The binder covers a patch of strands and loops on a bacterial transcriptional regulator. Its first and third helices lie across a mix of nonpolar and charged side chains, while its N-terminal loop reaches into an adjoining recess. The structures here are models, and every effect on binding is a prediction drawn from them.

Target sequence: MPKLDLSQIEPHIGSNYPAPFDTPCKARSGLRLSEAGEVTQFGANLMTLSPGAWSSQRHHHSTEDEIVMIISGHPTLYESSTGVPLSPGDVTVHPMGNGIGHHMKNETDADVIYLVVGGRNPETDSAVYPDIDLDLPANGTPDRIYQHKDGTPY

Starting binder: SDDGGGQTIPQRRAEDLRNAEFFLEAMQKLIRDAKGLSEENRRQLQELRAELLRQYNRAKREPTPANFKQLRRLIARSFFLARRVRADLRAQ

Computed backbone of the complex, before any changes:
């Protein structure tokens, strides 16, 4: 069916980050639209952030571009310590390989909903987390492992 | 999106227990503190919180795949109940 029935998609609550980096992301929900629709060349997720939740840890990707469109609510985009407030209809773009970490925070008392679309290159992509002792390097397989920046496992 | 890293089974289970603890507290704060909470929403929060606590203790005592699957289902229900309750409070 070309129209997805969103009610049939199992939501993912929280994140896969190791403790303590999971804490600010616990009150987020994601519907993995691309997987549900068997779309394979990129990922697309419908995300909900409860008040106080972060979209992610601040990060950038080596081989995966990312585009975000705000559907509802007013998250704040952070690429540095200075935030940029966003509104429904706003779009943010995050080209791969530019070294600019990004994430959003819901600093309001209402839910935020956004669509995020990104490249899907799990065998070649590295994610870098500038603010914390966390790394997700490419390893030539789709099964990447979170580690310390010195390369040791959590 | 940033969803690419894997976890071992023990890491996933520890995270599930921490998420359950988070939602137990979040629902308790709504029950205690929300101004204008309807009796129906209070009852639903109380009932789901009790169910989550029971499953949390069961999964800790008997760490089986089925018990953690059920725990994750209750975590998701807690997220969406809390979302609905917040929407109701804003509409007042």
């Amino acid at each position: 069916m070309p129209k997805l029935d969103l009610s049939q998609i199992e939501p993912h609550i929280g994140s896969n980050y190791p403790a303590p980096f999971d804490t600010p992301c616990k009150a987020r929900s994601g519907l993995r639209l691309s997987e549900a629709g068997e779309v394979t060349q990129f990922g697309a997720n419908l995300m909900t952030l409860s008040p106080g939740a972060w979209s992610s840890q601040r990060h950038h990707h080596s081989t995966e571009d990312e585009i975000v469109m705000i559907i509802s609510g007013h998250p704040t985009l952070y690429e540095s310590s200075t935030g940029v407030p966003l509104s429904p209809g706003d779009v943010t773009v995050h080209p791969m390989g530019n070294g600019i970490g990004h994430h959003m925070k819901n600093e309001t008392d209402a839910d935020v909903i956004y669509l995020v679309v990104g490249g899907r290159n799990p065998e070649t992509d590295s994610a870098v987390y500038p603010d914390i002792d966390l790394d997700l390097p490419a390893n030539g397989t789709p099964d990447r492992i979170y580690q310390h920046k010195d390369g040791t496992p959590y | 999106s940033d969803d690419g890293g894997g976890q071992t089974i023990p890491q996933r289970r520890a995270e599930d227990l921490r998420n359950a603890e988070f939602f137990l507290e979040a629902m308790q704060k709504l029950i205690r503190d929300a101004k204008g909470l309807s009796e129906e929403n209070r009852r639903q929060l109380q009932e789901l919180r009790a169910e989550l606590l029971r499953q949390y203790n069961r999964a800790k005592r008997e760490p089986t795949p089925a018990n953690f699957k059920q725990l994750r289902r209750l975590i998701a229900r807690s997220f969406f109940l809390a979302r609905r309750v917040r929407a109701d409070l804003r509409a007042q």

Each candidate is made from, and compared with, the parent, meaning the best design so far. Substitutions are always in the binder.

The first candidate is R12K, in helix 1, where the arginine only grazes target N16. Predicted binding is essentially unchanged, and the parent stays. The lysine brushes target H12 instead, so neither side chain appears to contribute much.

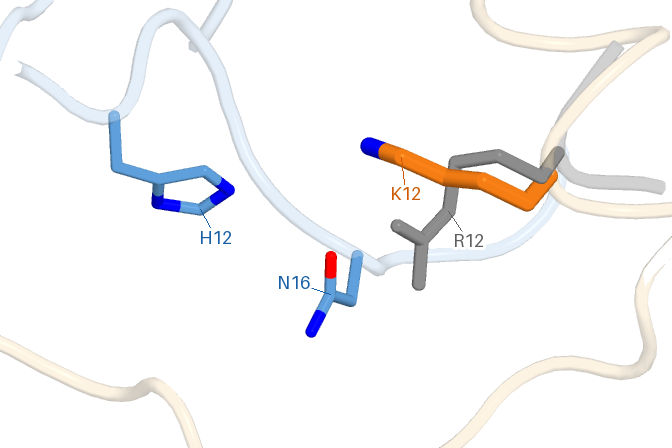
R12K near target H12 and N16, with the old side chain gray, the new one orange and target residues blue. Dashes in these pictures mark polar contacts in a single prediction; the text counts only contacts that most of the models share.

F23L+F79L changes two aromatics: F23 in helix 1 rests on target I13, and F79 in helix 3 lies across I13, A27, R28, S29 and T48. Predicted binding is weaker, and the pair is dropped. The model finds no reliable placement for the binder. Leucine may cover this surface less well than a flat ring, though the two effects cannot be separated.

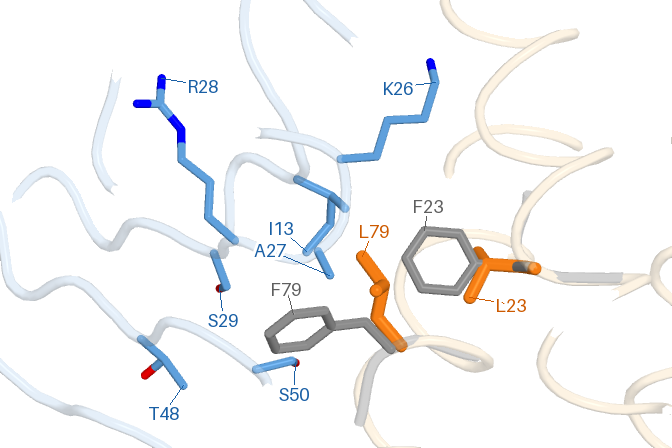
F23L+F79L with target I13, A27, R28, S29 and T48.

G4F adds a ring to the N-terminal loop, where the glycine skims target L136, R144 and Y146. The calculation disfavors it. The phenylalanine settles against target G43, A44, N45 and G118, but the binder shifts, losing G5's hydrogen bond to target N16 and some of the packing by F22 and F79. The new contacts probably fail to repay that disruption.

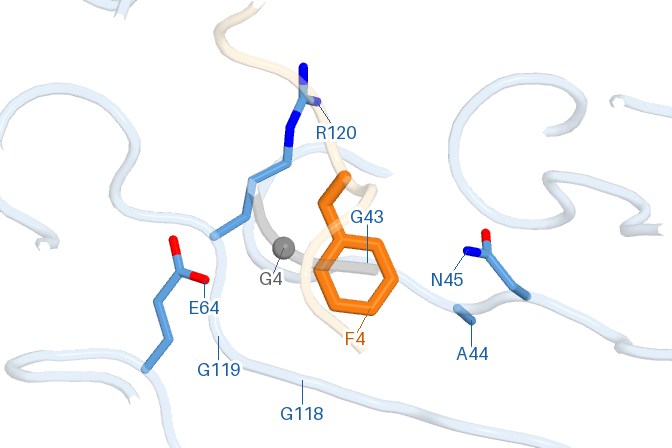
G4F with target G43, A44, N45 and G118.

R18A+R90P replaces two arginines. R18 in helix 1 forms a salt bridge with target D22 but sits near the positive K26, while R90 in helix 3 pairs with target D109 and leans on A110. The combination is predicted to be tolerated, without displacing the parent. Alanine hardly reaches K26 and proline makes no lasting contact, suggesting that both salt bridges are dispensable.

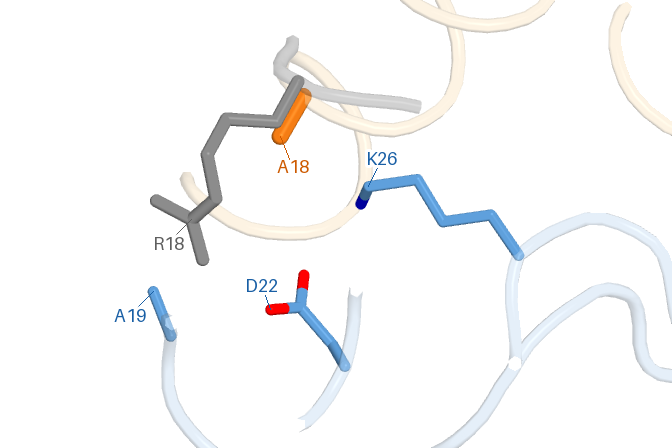
R18A with target A19, D22 and K26.

G4D puts an acid at the loop glycine beside target L136, R144 and Y146. The predicted effect is neutral, so glycine remains. The aspartate only brushes R144 and Y146, forming no salt bridge, while binder D2 loses target Y129 and D3 loses target R32. The loop apparently accommodates a small acid without profiting from it.

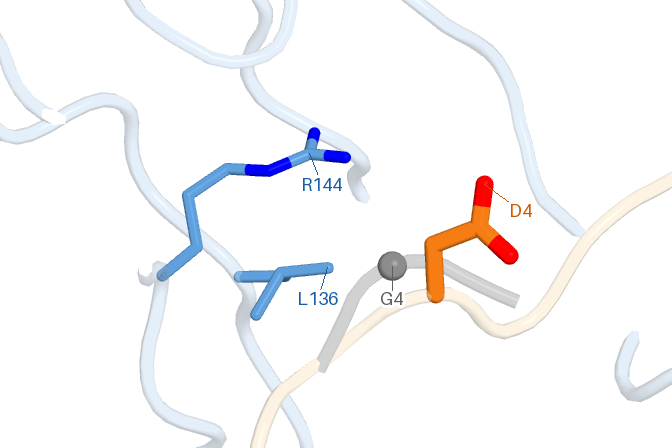
G4D with target L136 and R144.

F22Y adds a hydroxyl to the helix 1 ring that lies against target K26 and A27. Predicted binding holds level, and the parent is kept. Tyrosine makes the same contacts, so the shared ring probably does the work.

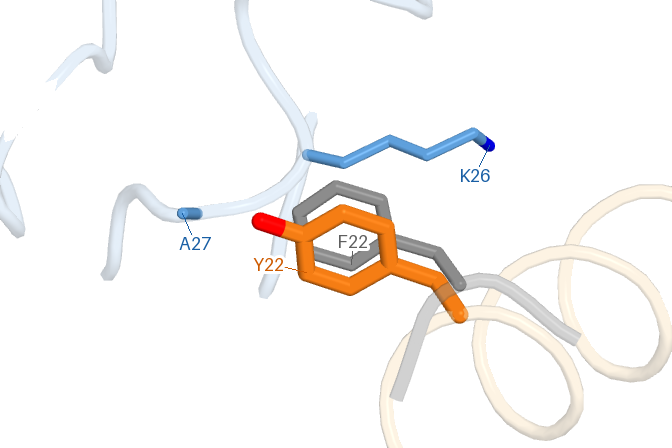
F22Y with target K26 and A27.

F80Y+R90E alters helix 3, where F80 sits on target P11 and R90 meets D109 and A110. The pair is predicted to be severely damaging, and no dependable binding pose emerges. The hydroxyl may fit poorly, or the glutamate may be repelled by D109. Since R90 was removed earlier without apparent cost, its lost salt bridge alone is an unlikely explanation.

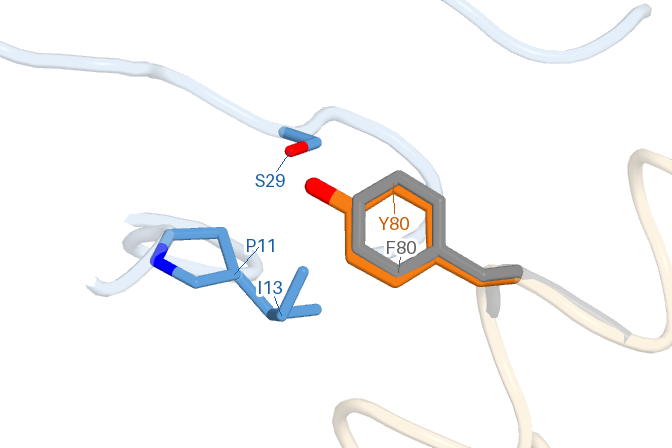
F80Y with target P11, I13 and S29.

R86A trims a helix 3 arginine that hydrogen bonds to target S50, rests on P51 and forms a salt bridge with D111. This is predicted to diminish binding. Alanine keeps none of these contacts, and the binder moves: R12 finds target E10 and E35, but loop residues G5, G6 and Q7 lose their hydrogen bonds to target N16 and R144. R86 seems to help fix the whole binder's orientation.

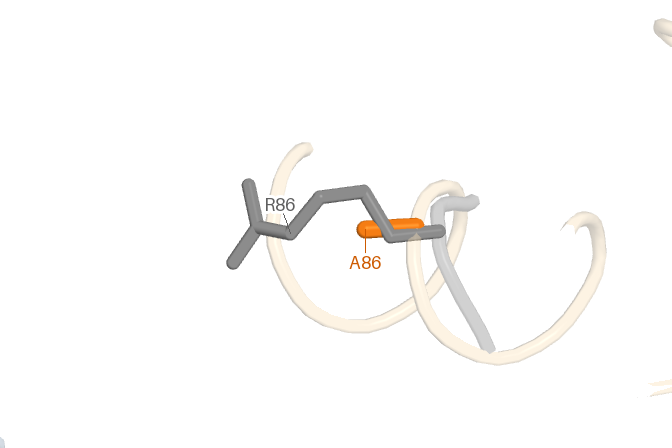
R86A, with no target residue close enough to be drawn.

Q11M+A87R changes a helix 1 glutamine that skims target Y154 and a helix 3 alanine with no persistent target contact. Predicted binding is stronger, and this candidate becomes the parent. M11 has no stable partner and R87 only grazes target D111, so the contacts do not explain the gain. Longer-range attraction to the nearby acids is possible, but neither substitution is tested alone.

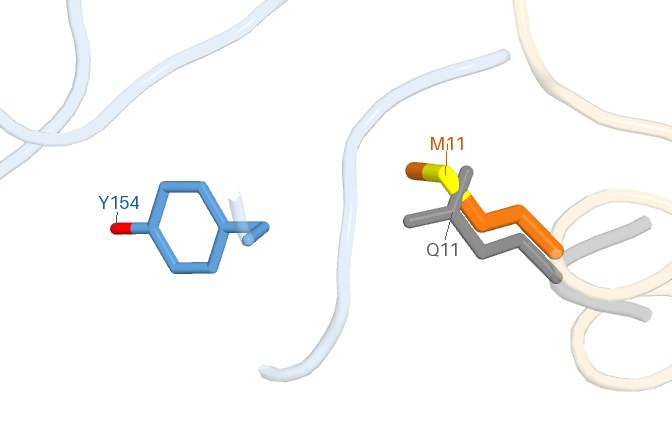
Q11M with target Y154.

F79I changes only the ring spanning target I13, A27, R28, S29 and T48. The predicted effect is strongly negative, and the binder no longer has a well-defined position. Together with the leucine pair, this suggests that hydrophobicity is not enough at position 79 and that the broad aromatic face matters.

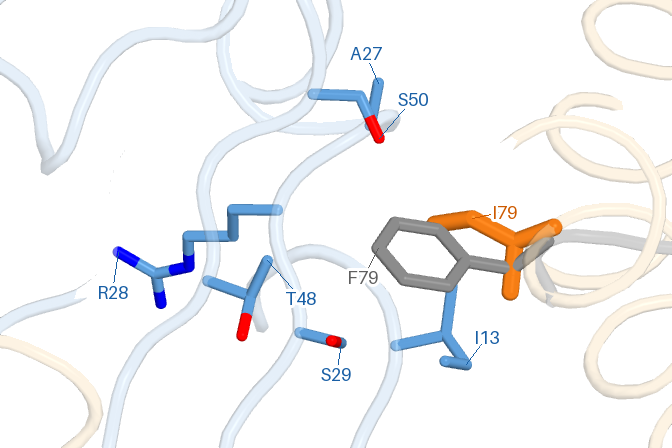
F79I with target I13, A27, R28, S29 and T48.

E15N replaces a helix 1 glutamate that forms a salt bridge with target K26 but also presses against the like-charged D22. The substitution is predicted to be advantageous and is carried forward. Asparagine hydrogen bonds to the backbone of target S15, while binder R90 slips off A110. Relief of repulsion and the new bond plausibly outweigh the lost salt bridge.

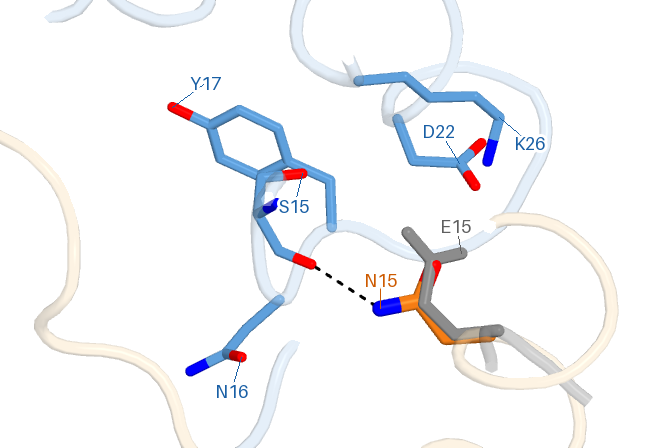
E15N with target S15, D22 and K26.

R83E+R86T replaces two helix 3 arginines that both pair with target D111, with R86 also bonding to S50. Predicted binding is much weaker, and the parent stands. E83 hydrogen bonds to S50 but brings negative charge close to D111, and T86 makes no lasting contact. Binder F22 and F79 also lose some packing. Repulsion probably compounds the loss of R86.

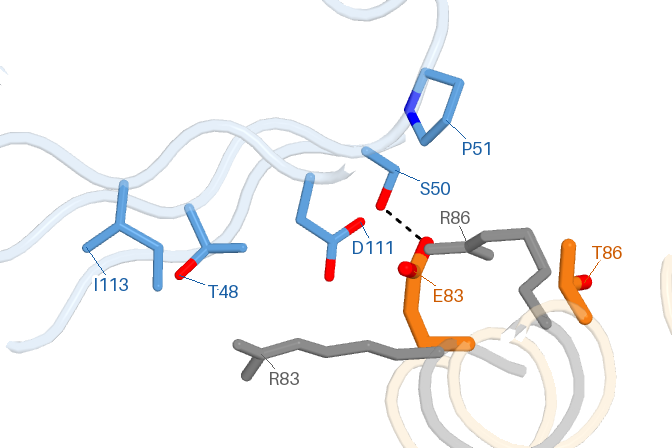
R83E+R86T with target T48, S50, P51 and D111.

S1L+R83A changes the N-terminal serine, which in this parent touches target V116, and the arginine paired with D111. The pair is predicted to boost binding and becomes the parent. Leucine nestles among target G43, N45, V116 and G118, with its backbone hydrogen bonded to H61 and E66. A83 scarcely reaches D111, but R86 still pairs with it, and R90 regains A110. Better filling of the recess is a likely reason, although neither substitution is isolated.

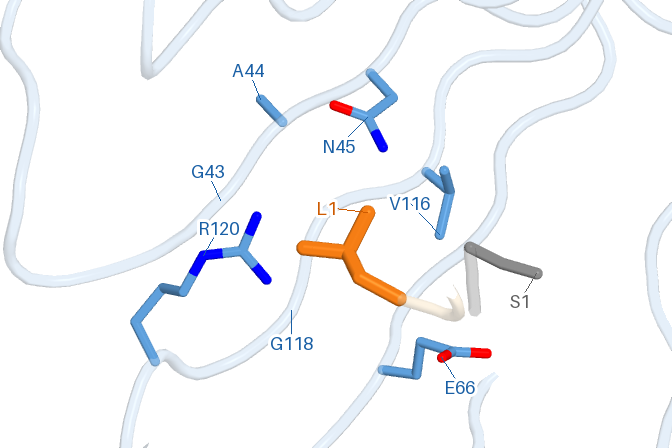
S1L with target G43, N45, E66, V116 and G118.

G6W+N15S changes a loop glycine that shares a backbone hydrogen bond with target R144, along with the asparagine bonded to target S15. The calculation strongly disfavors the pair. W6 keeps the backbone bond but adds no contact, and the new serine only brushes target S15 and D22. The lost hydrogen bond at position 15, strain from a bulky residue in the loop, or both could be responsible.

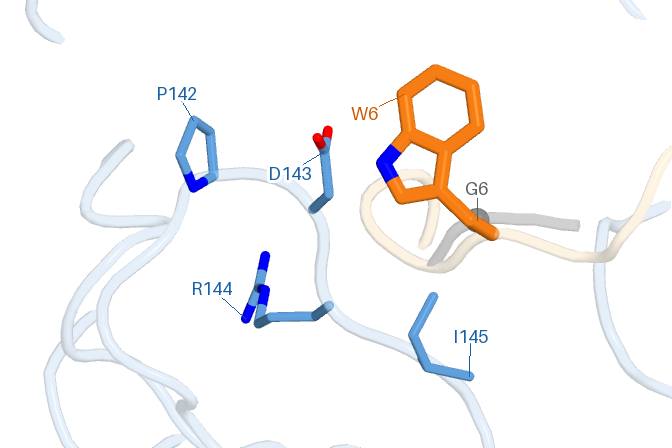
G6W with target P142, D143, R144 and I145.

L1M varies the leucine lodged among target G43, N45, V116 and G118. Predicted binding is about the same, so leucine stays. Methionine keeps the backbone bonds and trades G118 for A44, V117 and R120, while binder D2 loses touch with target S56. The recess appears to accept either nonpolar shape.

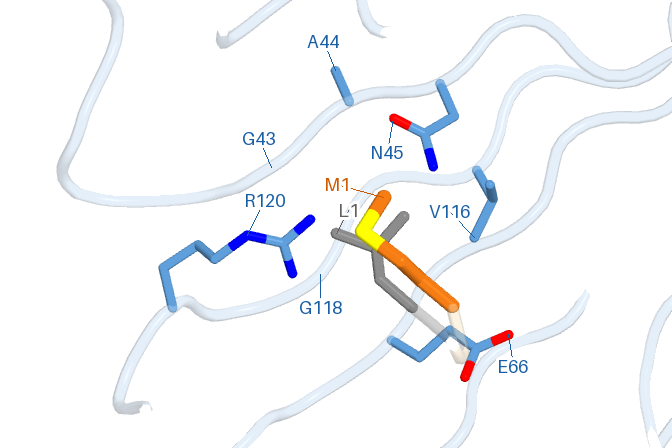
L1M with target G43, A44, N45, V116 and R120.

R12Q+R86L replaces R12, which has no consistent target partner, and R86, which engages target S50, P51 and D111. The predicted effect is sharply negative. Neither new side chain holds a contact, and an added backbone bond between binder G6 and target Y146 does not compensate. Losing R86 is the likelier cause, given the R86A result, since leucine can supply neither the charge nor the side-chain hydrogen bond.

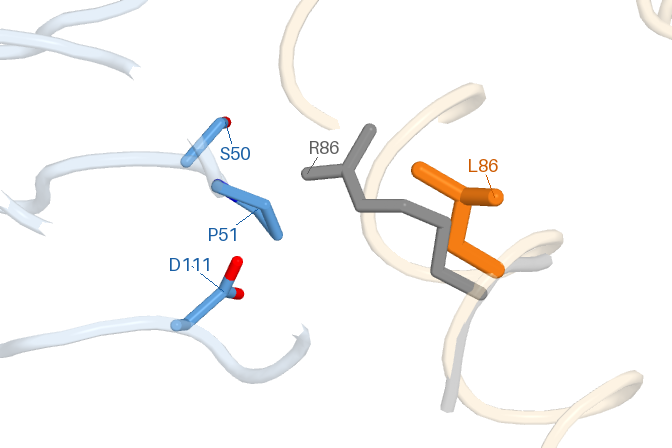
R86L with target S50, P51 and D111.

The best design overall carries S1L, Q11M, E15N, R83A and A87R. Its predicted binding is far stronger than that of the starting binder, and its interface is modeled with confidence.

Final binder: LDDGGGQTIPMRRANDLRNAEFFLEAMQKLIRDAKGLSEENRRQLQELRAELLRQYNRAKREPTPANFKQLRRLIARSFFLAARVRRDLRAQ

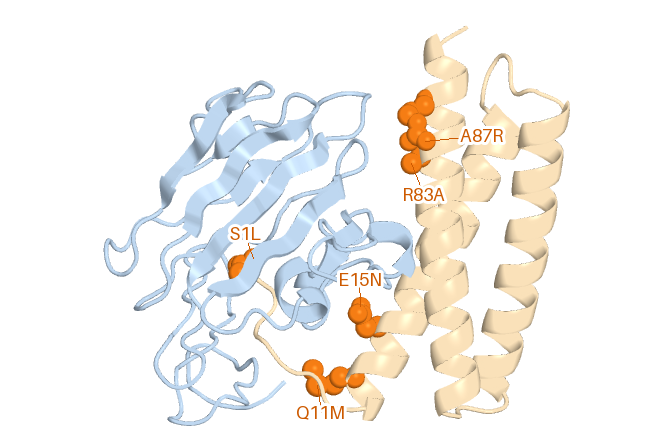
The final complex, with the target pale blue, the binder pale orange and the side chains that differ from the start as orange spheres.

For this target, the predictions favor a phenylalanine at binder position 79, spread over target I13 and the A27–S29 stretch, and an arginine at 86 to engage target S50, P51 and D111. Around them, F23 and F80 cover target I13 and P11, though neither is varied alone, and position 22 accepts phenylalanine or tyrosine. At position 15, a neutral asparagine that reaches the target backbone is preferred to an acid beside target D22. Leucine or methionine at position 1 suits the recess near target V116, and the following loop residues supply hydrogen bonds to target N16, Y17, Y129 and R144. The salt bridges from binder R18, R83 and R90 appear expendable.

The calculations argue against aliphatic replacements at 79, removing R86 and placing a large ring at 4. With less certainty, because these changes came in pairs, they also discourage bulk at 6, serine at 15, tyrosine at 80 and acids facing target D109 or D111.